Researcher: The target is a TfoX N-terminal domain-containing protein from unclassified Candidatus Gracilibacteria, with this sequence: MKNQFPAFLEYFYYDILRDEARFSVKKLFGEWGIFENDKIFAICHDGEIFFRKNKFLDQSQENQFFYFGKGKKVFLPYFRVDEDIFEDFELLEKYISASVENKI

The starting nanobody, numbered sequentially along its chain, is: QVQLQESGGGLVQPGGSLRLSCAASGLTLSDYAMGWFRQAPGKEREFVAMIIVMLDVIDYADSVKGRFTISRDNGKNTVYLQMDSLKPEDTAVYYCAANDFRFGLLYDPDDVDSWGQGTQVTVSS

Here is the predicted structure of the unmutated complex.
Amino acid sequence: MKNQFPAFLEYFYYDILRDEARFSVKKLFGEWGIFENDKIFAICHDGEIFFRKNKFLDQSQENQFFYFGKGKKVFLPYFRVDEDIFEDFELLEKYISASVENKI
Amino acid sequence: QVQLQESGGGLVQPGGSLRLSCAASGLTLSDYAMGWFRQAPGKEREFVAMIIVMLDVIDYADSVKGRFTISRDNGKNTVYLQMDSLKPEDTAVYYCAANDFRFGLLYDPDDVDSWGQGTQVTVSS
Repeated sequence: MKNQFPAFLEYFYYDILRDEARFSVKKLFGEWGIFENDKIFAICHDGEIFFRKNKFLDQSQENQFFYFGKGKKVFLPYFRVDEDIFEDFELLEKYISASVENKI
Repeated sequence: QVQLQESGGGLVQPGGSLRLSCAASGLTLSDYAMGWFRQAPGKEREFVAMIIVMLDVIDYADSVKGRFTISRDNGKNTVYLQMDSLKPEDTAVYYCAANDFRFGLLYDPDDVDSWGQGTQVTVSS
């Protein structure tokens, strides 16, 4: 089976994060999890990055990641992040740290 | 075959504490949503707490937030529920529950794949 690594995840992982010693990705339930030192901080779905809940995120339900399990919506505490933060590494680091450190 | 075995229930006074354990076999904790439900007499089973290790997700029913803490020991394949500041309304049979989180979470008892036998918690003066 061909690897179906999403193009946006490839961009985010290799071009934005660019630190394979610090970051990793793993396939989860048809989505991709993004980890810092084995602690998940984000999910990639359909060209979008959802960060694990932190104080900087817009936590409205419209930004909340969900998937369908047994025909029902399953909401996770992961929220869409604006791609604008990807080009500001200092801000991106702040978001990553907040997601990793938050004890939800 | 998944098997879940609860322990740690008992009789306790209001304000007291108990720690429940759920030893699991036939699954790896990281691949499952693990959690606790409870059933008071005459009521349906209701969600108490859930942990999903792989996603670093922990959630609680509003009625127990701040008083109950779910945790795990991957080496023992065991999930715990630390129950503090217990109230008479916490009296129930507590059930360990497990679900492959790819197919659902542990909020609706009808979505649960595996149940333990239950352990009685009684909070009375």

Modeller: All structures and outcomes here are computed predictions, untested by experiment.

Researcher: What does D56F/R102P do? The binder's D56, in CDR2, forms a salt bridge and a backbone hydrogen bond with target R52, while R102, in CDR3, rests against target F29.

Modeller: Predicted affinity falls, and no reliable binding pose emerges. Phenylalanine removes a charge pair and proline may distort CDR3, so either could be responsible. The starting sequence remains the working design.

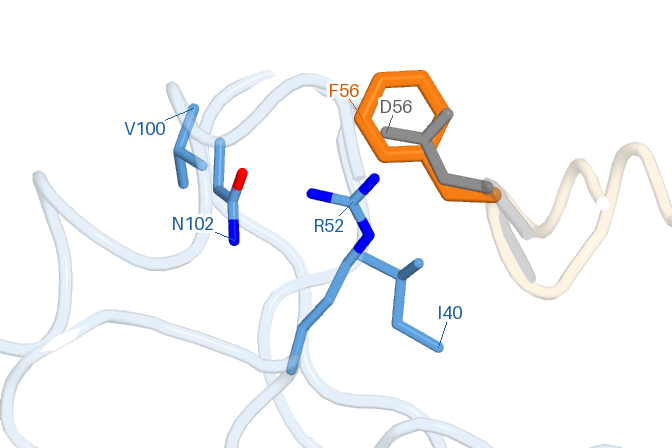
D56F near target I40 and R52, with the old side chain gray, the new one orange and target residues blue. Throughout, dashed lines are the polar contacts of just the one model drawn; the text goes by what most predictions agree on, which may be fewer bonds.

Researcher: What about V57I/F103D? V57 in CDR2 touches target P77, and F103 in CDR3 lies against target K70.

Modeller: Computed binding goes up, so both mutations enter the working design. Each keeps its partner. Isoleucine may cover the proline better, and aspartate may suit the positive lysine, but their contributions cannot be separated.

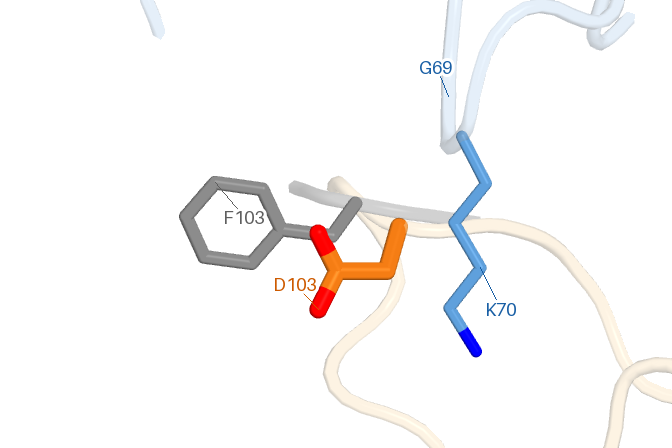
F103D beside target G69 and K70.

Researcher: And D56E/L105Q? D56 pairs with target R52, and L105 in CDR3 contacts target V74 and L76.

Modeller: Predicted affinity is lower than the working design's. E56 touches target I40 and keeps the backbone bond to R52 but loses the salt bridge. Q105 retains only target V74, perhaps because a polar amide suits this hydrophobic patch poorly. A new salt bridge from binder D108 to target K72 does not compensate.

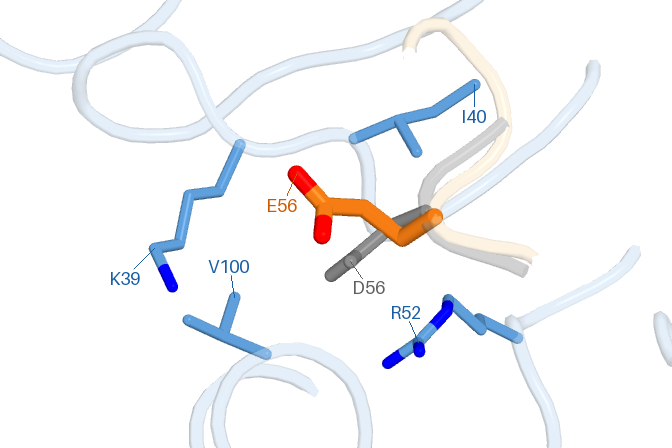
D56E with target K39, I40 and R52.

Researcher: How does L55Y/D111L fare? L55 in CDR2 touches target L76 and makes a backbone hydrogen bond to Y78. D111 in CDR3 has a salt bridge to target K72 and a backbone bond to K70.

Modeller: Computed binding goes down sharply, and the nanobody cannot be placed with confidence. Losing the charge beside two lysines is a plausible cause, though this design alone cannot distinguish that from tyrosine's bulk.

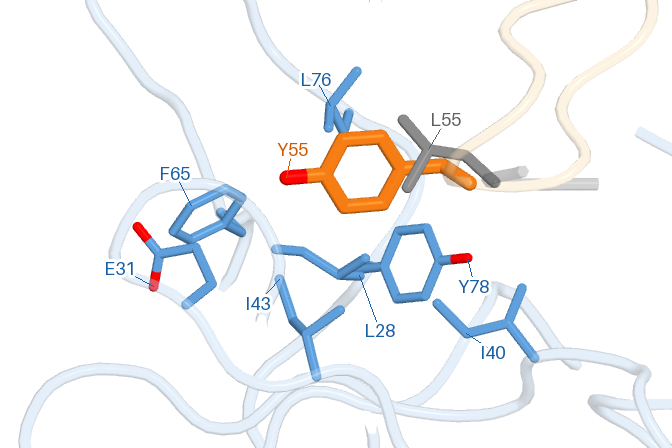
L55Y among target L28, E31, L76 and Y78.

Researcher: What happens with R102L/L105Y? R102 meets target F29, and L105 sits on target V74 and L76.

Modeller: Predicted affinity is far lower. Yet L102 still meets F29, and Y105 keeps both partners while adding contact with target F75, including a hydrogen bond to its backbone. These contacts do not explain the loss.

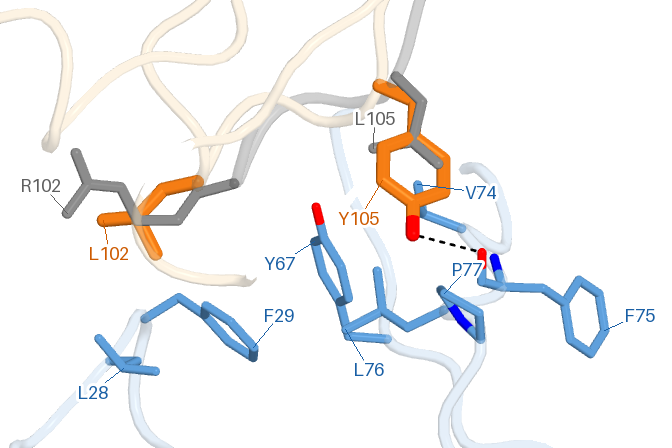
L105Y and R102L near target F29, V74, F75 and L76.

Researcher: And R102M/D111Y, changing the arginine on target F29 and the aspartate that engages target K70 and K72?

Modeller: Predicted affinity falls steeply, with no dependable pose to inspect. The loss of D111's charge is again a suspect, but methionine could contribute.

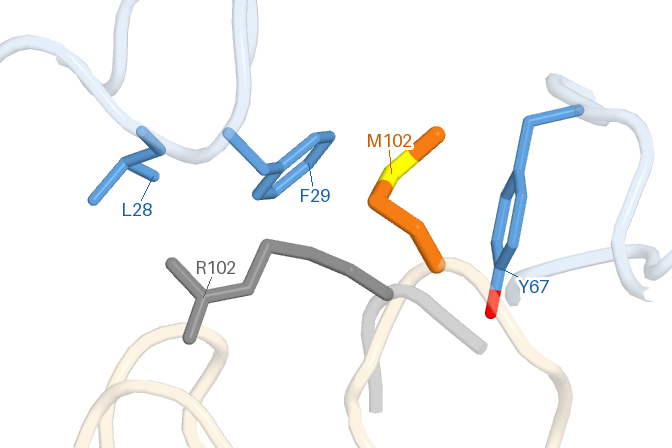
R102M near target L28, F29 and Y67.

Researcher: What does L55V/I57A give? L55 contacts target L76 and Y78, and I57 leans on target P77.

Modeller: Much lower predicted affinity, and an uncertain pose. Both side chains shrink, which probably leaves the hydrophobic surface around target L76 and P77 poorly covered.

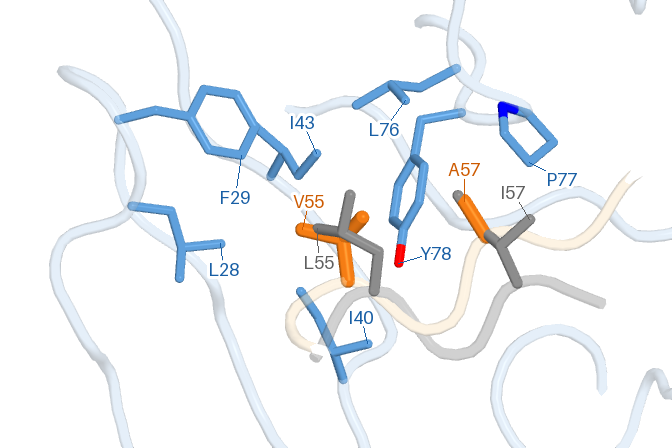
L55V and I57A facing target L76, P77 and Y78.

Researcher: What about D56E alone, at the salt bridge with target R52?

Modeller: Computed binding is essentially unchanged, and the working design keeps D56. E56 loses the salt bridge but holds its other contacts with R52 and reaches target I40, perhaps an even trade. This points to L105Q as the likelier cause of the decline with D56E/L105Q.

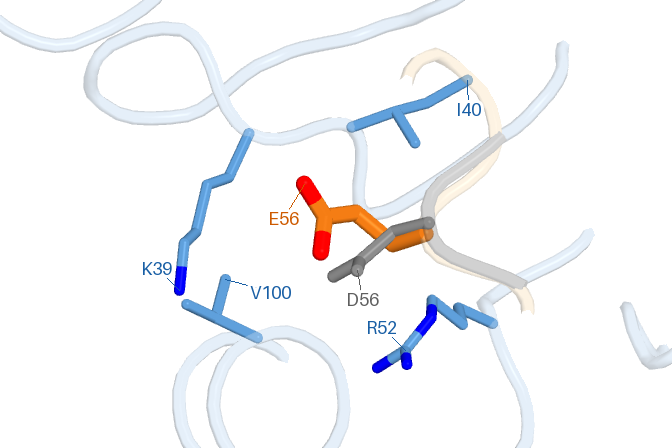
D56E beside target I40, R52 and V100.

Researcher: And I52V? This CDR2 isoleucine has no consistent contact with the target.

Modeller: Predicted affinity rises, and V52 joins the working design. Valine makes no consistent contact either, but binder M54 now reaches target F35. The effect is presumably indirect, with the smaller side chain letting the loop settle differently.

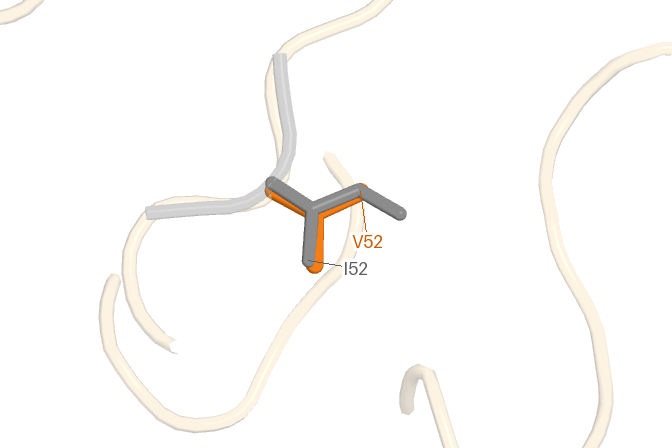
I52V, with no target residue close enough to be drawn.

Researcher: How about L105H/D111G? In the working design, L105 touches target V74 and D111 pairs with target K72.

Modeller: Computed binding goes down a long way, and the pose shifts. H105 lies against target K72 and V74, while G111 only grazes K70. Binder I57 gains target L76, but L55 loses it and D103 leaves target K70. Removing the salt bridge and adding a flexible glycine may unsettle CDR3, although histidine could share the blame.

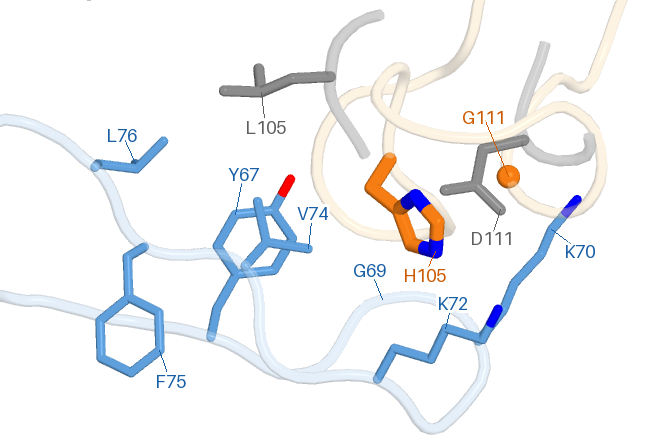
L105H and D111G near target K70, K72 and V74.

Researcher: What comes of D103P/G104E? D103 rests on target K70, and its neighbour G104 just brushes target Y67 and V74.

Modeller: Predicted affinity is much lower. P103 makes only glancing contacts, while E104 hydrogen-bonds to target Y67 and presses against G69, K70 and V74. Binder L105 and D111 also pick up K70. However, binder F101 loses its backbone bond to target Y67, and M54 and L55 lose target F35 and L76, respectively. A reshaped CDR3 may be gaining local contacts at the expense of the wider fit.

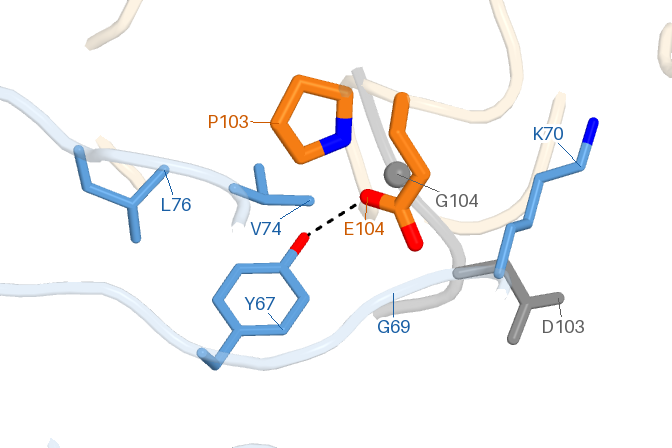
G104E and D103P beside target Y67, G69, K70 and V74.

Researcher: And R102N/D108L? R102 lies on target F29, and D108 in CDR3 scarcely reaches target K72.

Modeller: Predicted affinity falls. N102 hydrogen-bonds to F29's backbone instead of packing against the residue, L108 finds no stable partner, and binder N99 gains a hydrogen bond to target K70. The cost may lie in lost packing or in less negative charge near the lysines.

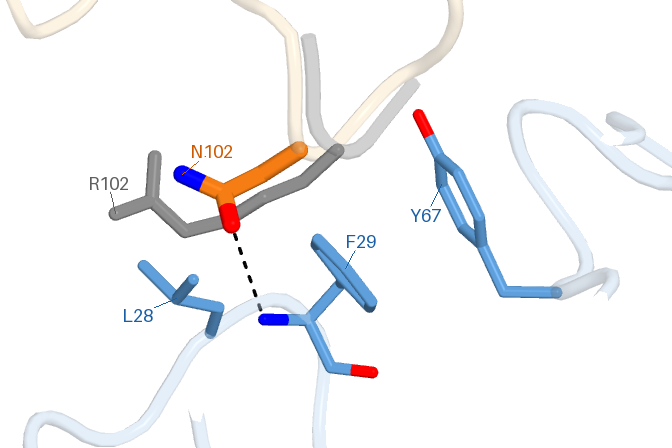
R102N with target L28, F29 and Y67.

Researcher: What does I57A do by itself, where isoleucine covers target P77?

Modeller: Computed binding goes down heavily, leaving no trustworthy pose. This single mutation shows that position 57 matters, probably because alanine is too short to cover the proline ring.

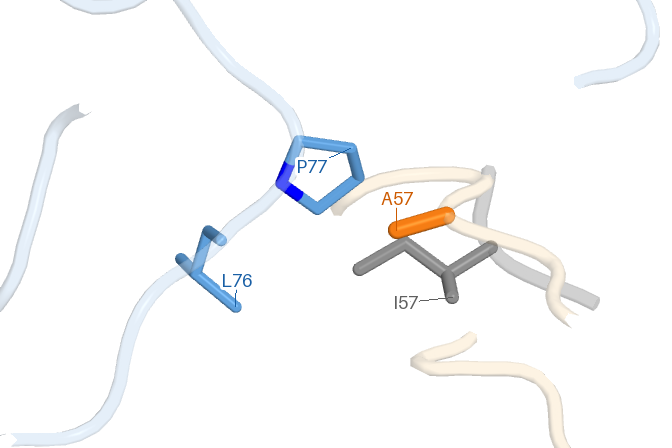
I57A next to target L76 and P77.

Researcher: How does I58T/D111A compare? I58 in CDR2 lightly touches target I104, and D111 bridges to target K72.

Modeller: Its predicted affinity is lower. T58 hydrogen-bonds to the backbone of target I104, and A111 makes a backbone bond to target K70. These apparently fail to make up for the missing salt bridge.

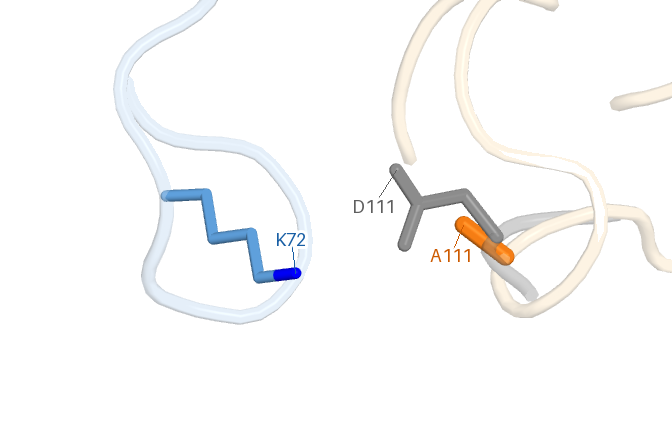
D111A beside target K72.

Researcher: And M54K/D56V? M54 in CDR2 nestles against target K26, L28 and F35, while D56 holds target R52.

Modeller: Predicted affinity falls a great deal, and the nanobody moves. K54 hardly reaches target L28. V56 leaves R52 for target L28, F35 and I40, with a backbone bond to Y78. Binder K65 touches target I104 and approaches the like-charged K53. Putting a charge on a largely hydrophobic patch while removing a salt bridge probably disrupts the original fit.

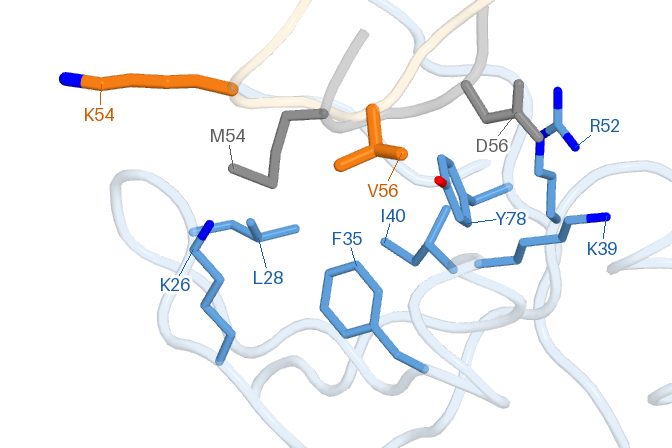
D56V and M54K among target L28, F35, I40 and R52.

Researcher: What about L55Y/R102V? L55 contacts target L76 and bonds through the backbone to Y78, and R102 sits against target F29.

Modeller: Predicted affinity is higher, and both mutations are kept. Y55 preserves those contacts, extends its packing to target L28, F29, E31, I43 and Y78, and hydrogen-bonds to E31. V102 stays on F29, joined by binder D31 and M54, though M54 loses target F35. Binder F101 now also packs against target Y67. Tyrosine plausibly fills a hydrophobic pocket with a polar rim, but valine may contribute too. This suggests D111L was the main liability in L55Y/D111L.

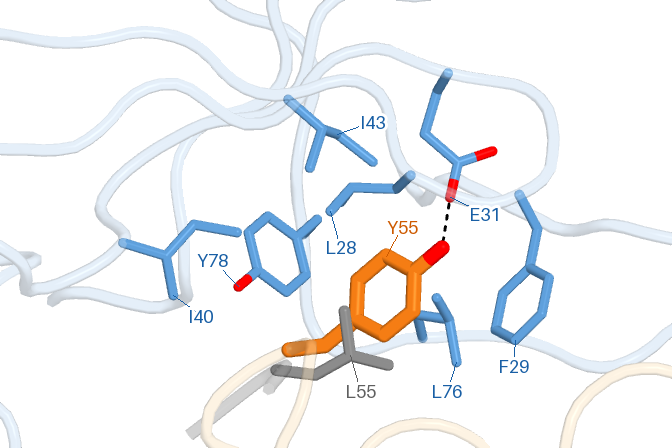
L55Y among target L28, F29, E31, I43, L76 and Y78.

Researcher: Which design is best overall?

Modeller: The one carrying I52V/L55Y/V57I/R102V/F103D. Its predicted affinity is far higher than the starting nanobody's, and its interface is modelled with confidence. Its sequence is: QVQLQESGGGLVQPGGSLRLSCAASGLTLSDYAMGWFRQAPGKEREFVAMIVVMYDIIDYADSVKGRFTISRDNGKNTVYLQMDSLKPEDTAVYYCAANDFVDGLLYDPDDVDSWGQGTQVTVSS

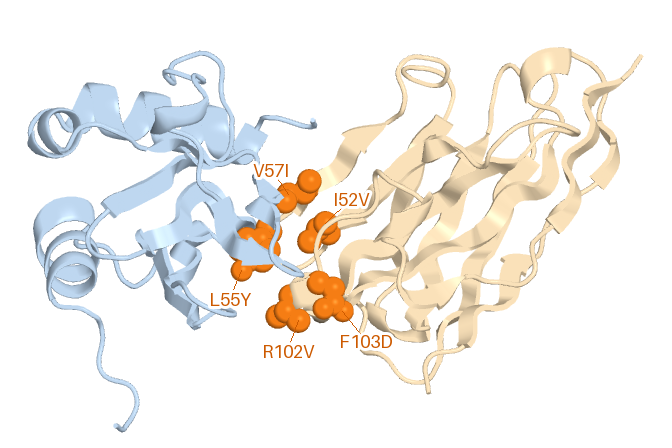
The final complex, with the target pale blue, the binder pale orange and side chains that differ from the start as orange spheres.

Researcher: So what does this target want from a binder?

Modeller: The predictions favor substantial hydrophobic side chains flanked by acidic ones. In CDR2, that means methionine at 54 on target L28 and F29, tyrosine at 55 reaching target E31, and isoleucine at 57 over target L76 and P77, with valine at 52 helping indirectly. In CDR3, F101 and V102 cover target F29, while L105 covers target V74 and L76. Aspartate or glutamate at 56 suits target R52, and binder D103, D111 and D113 face target K70 and K72.

The clearest thing to avoid is shrinking position 57 to alanine. The predictions also disfavor removing the acids at 56 or 111, placing lysine at 54, swapping L105 for polar or aromatic residues, and putting proline at 102 or 103, though that evidence comes from paired mutations. Extra contacts alone do not guarantee higher predicted affinity, especially when they displace existing ones.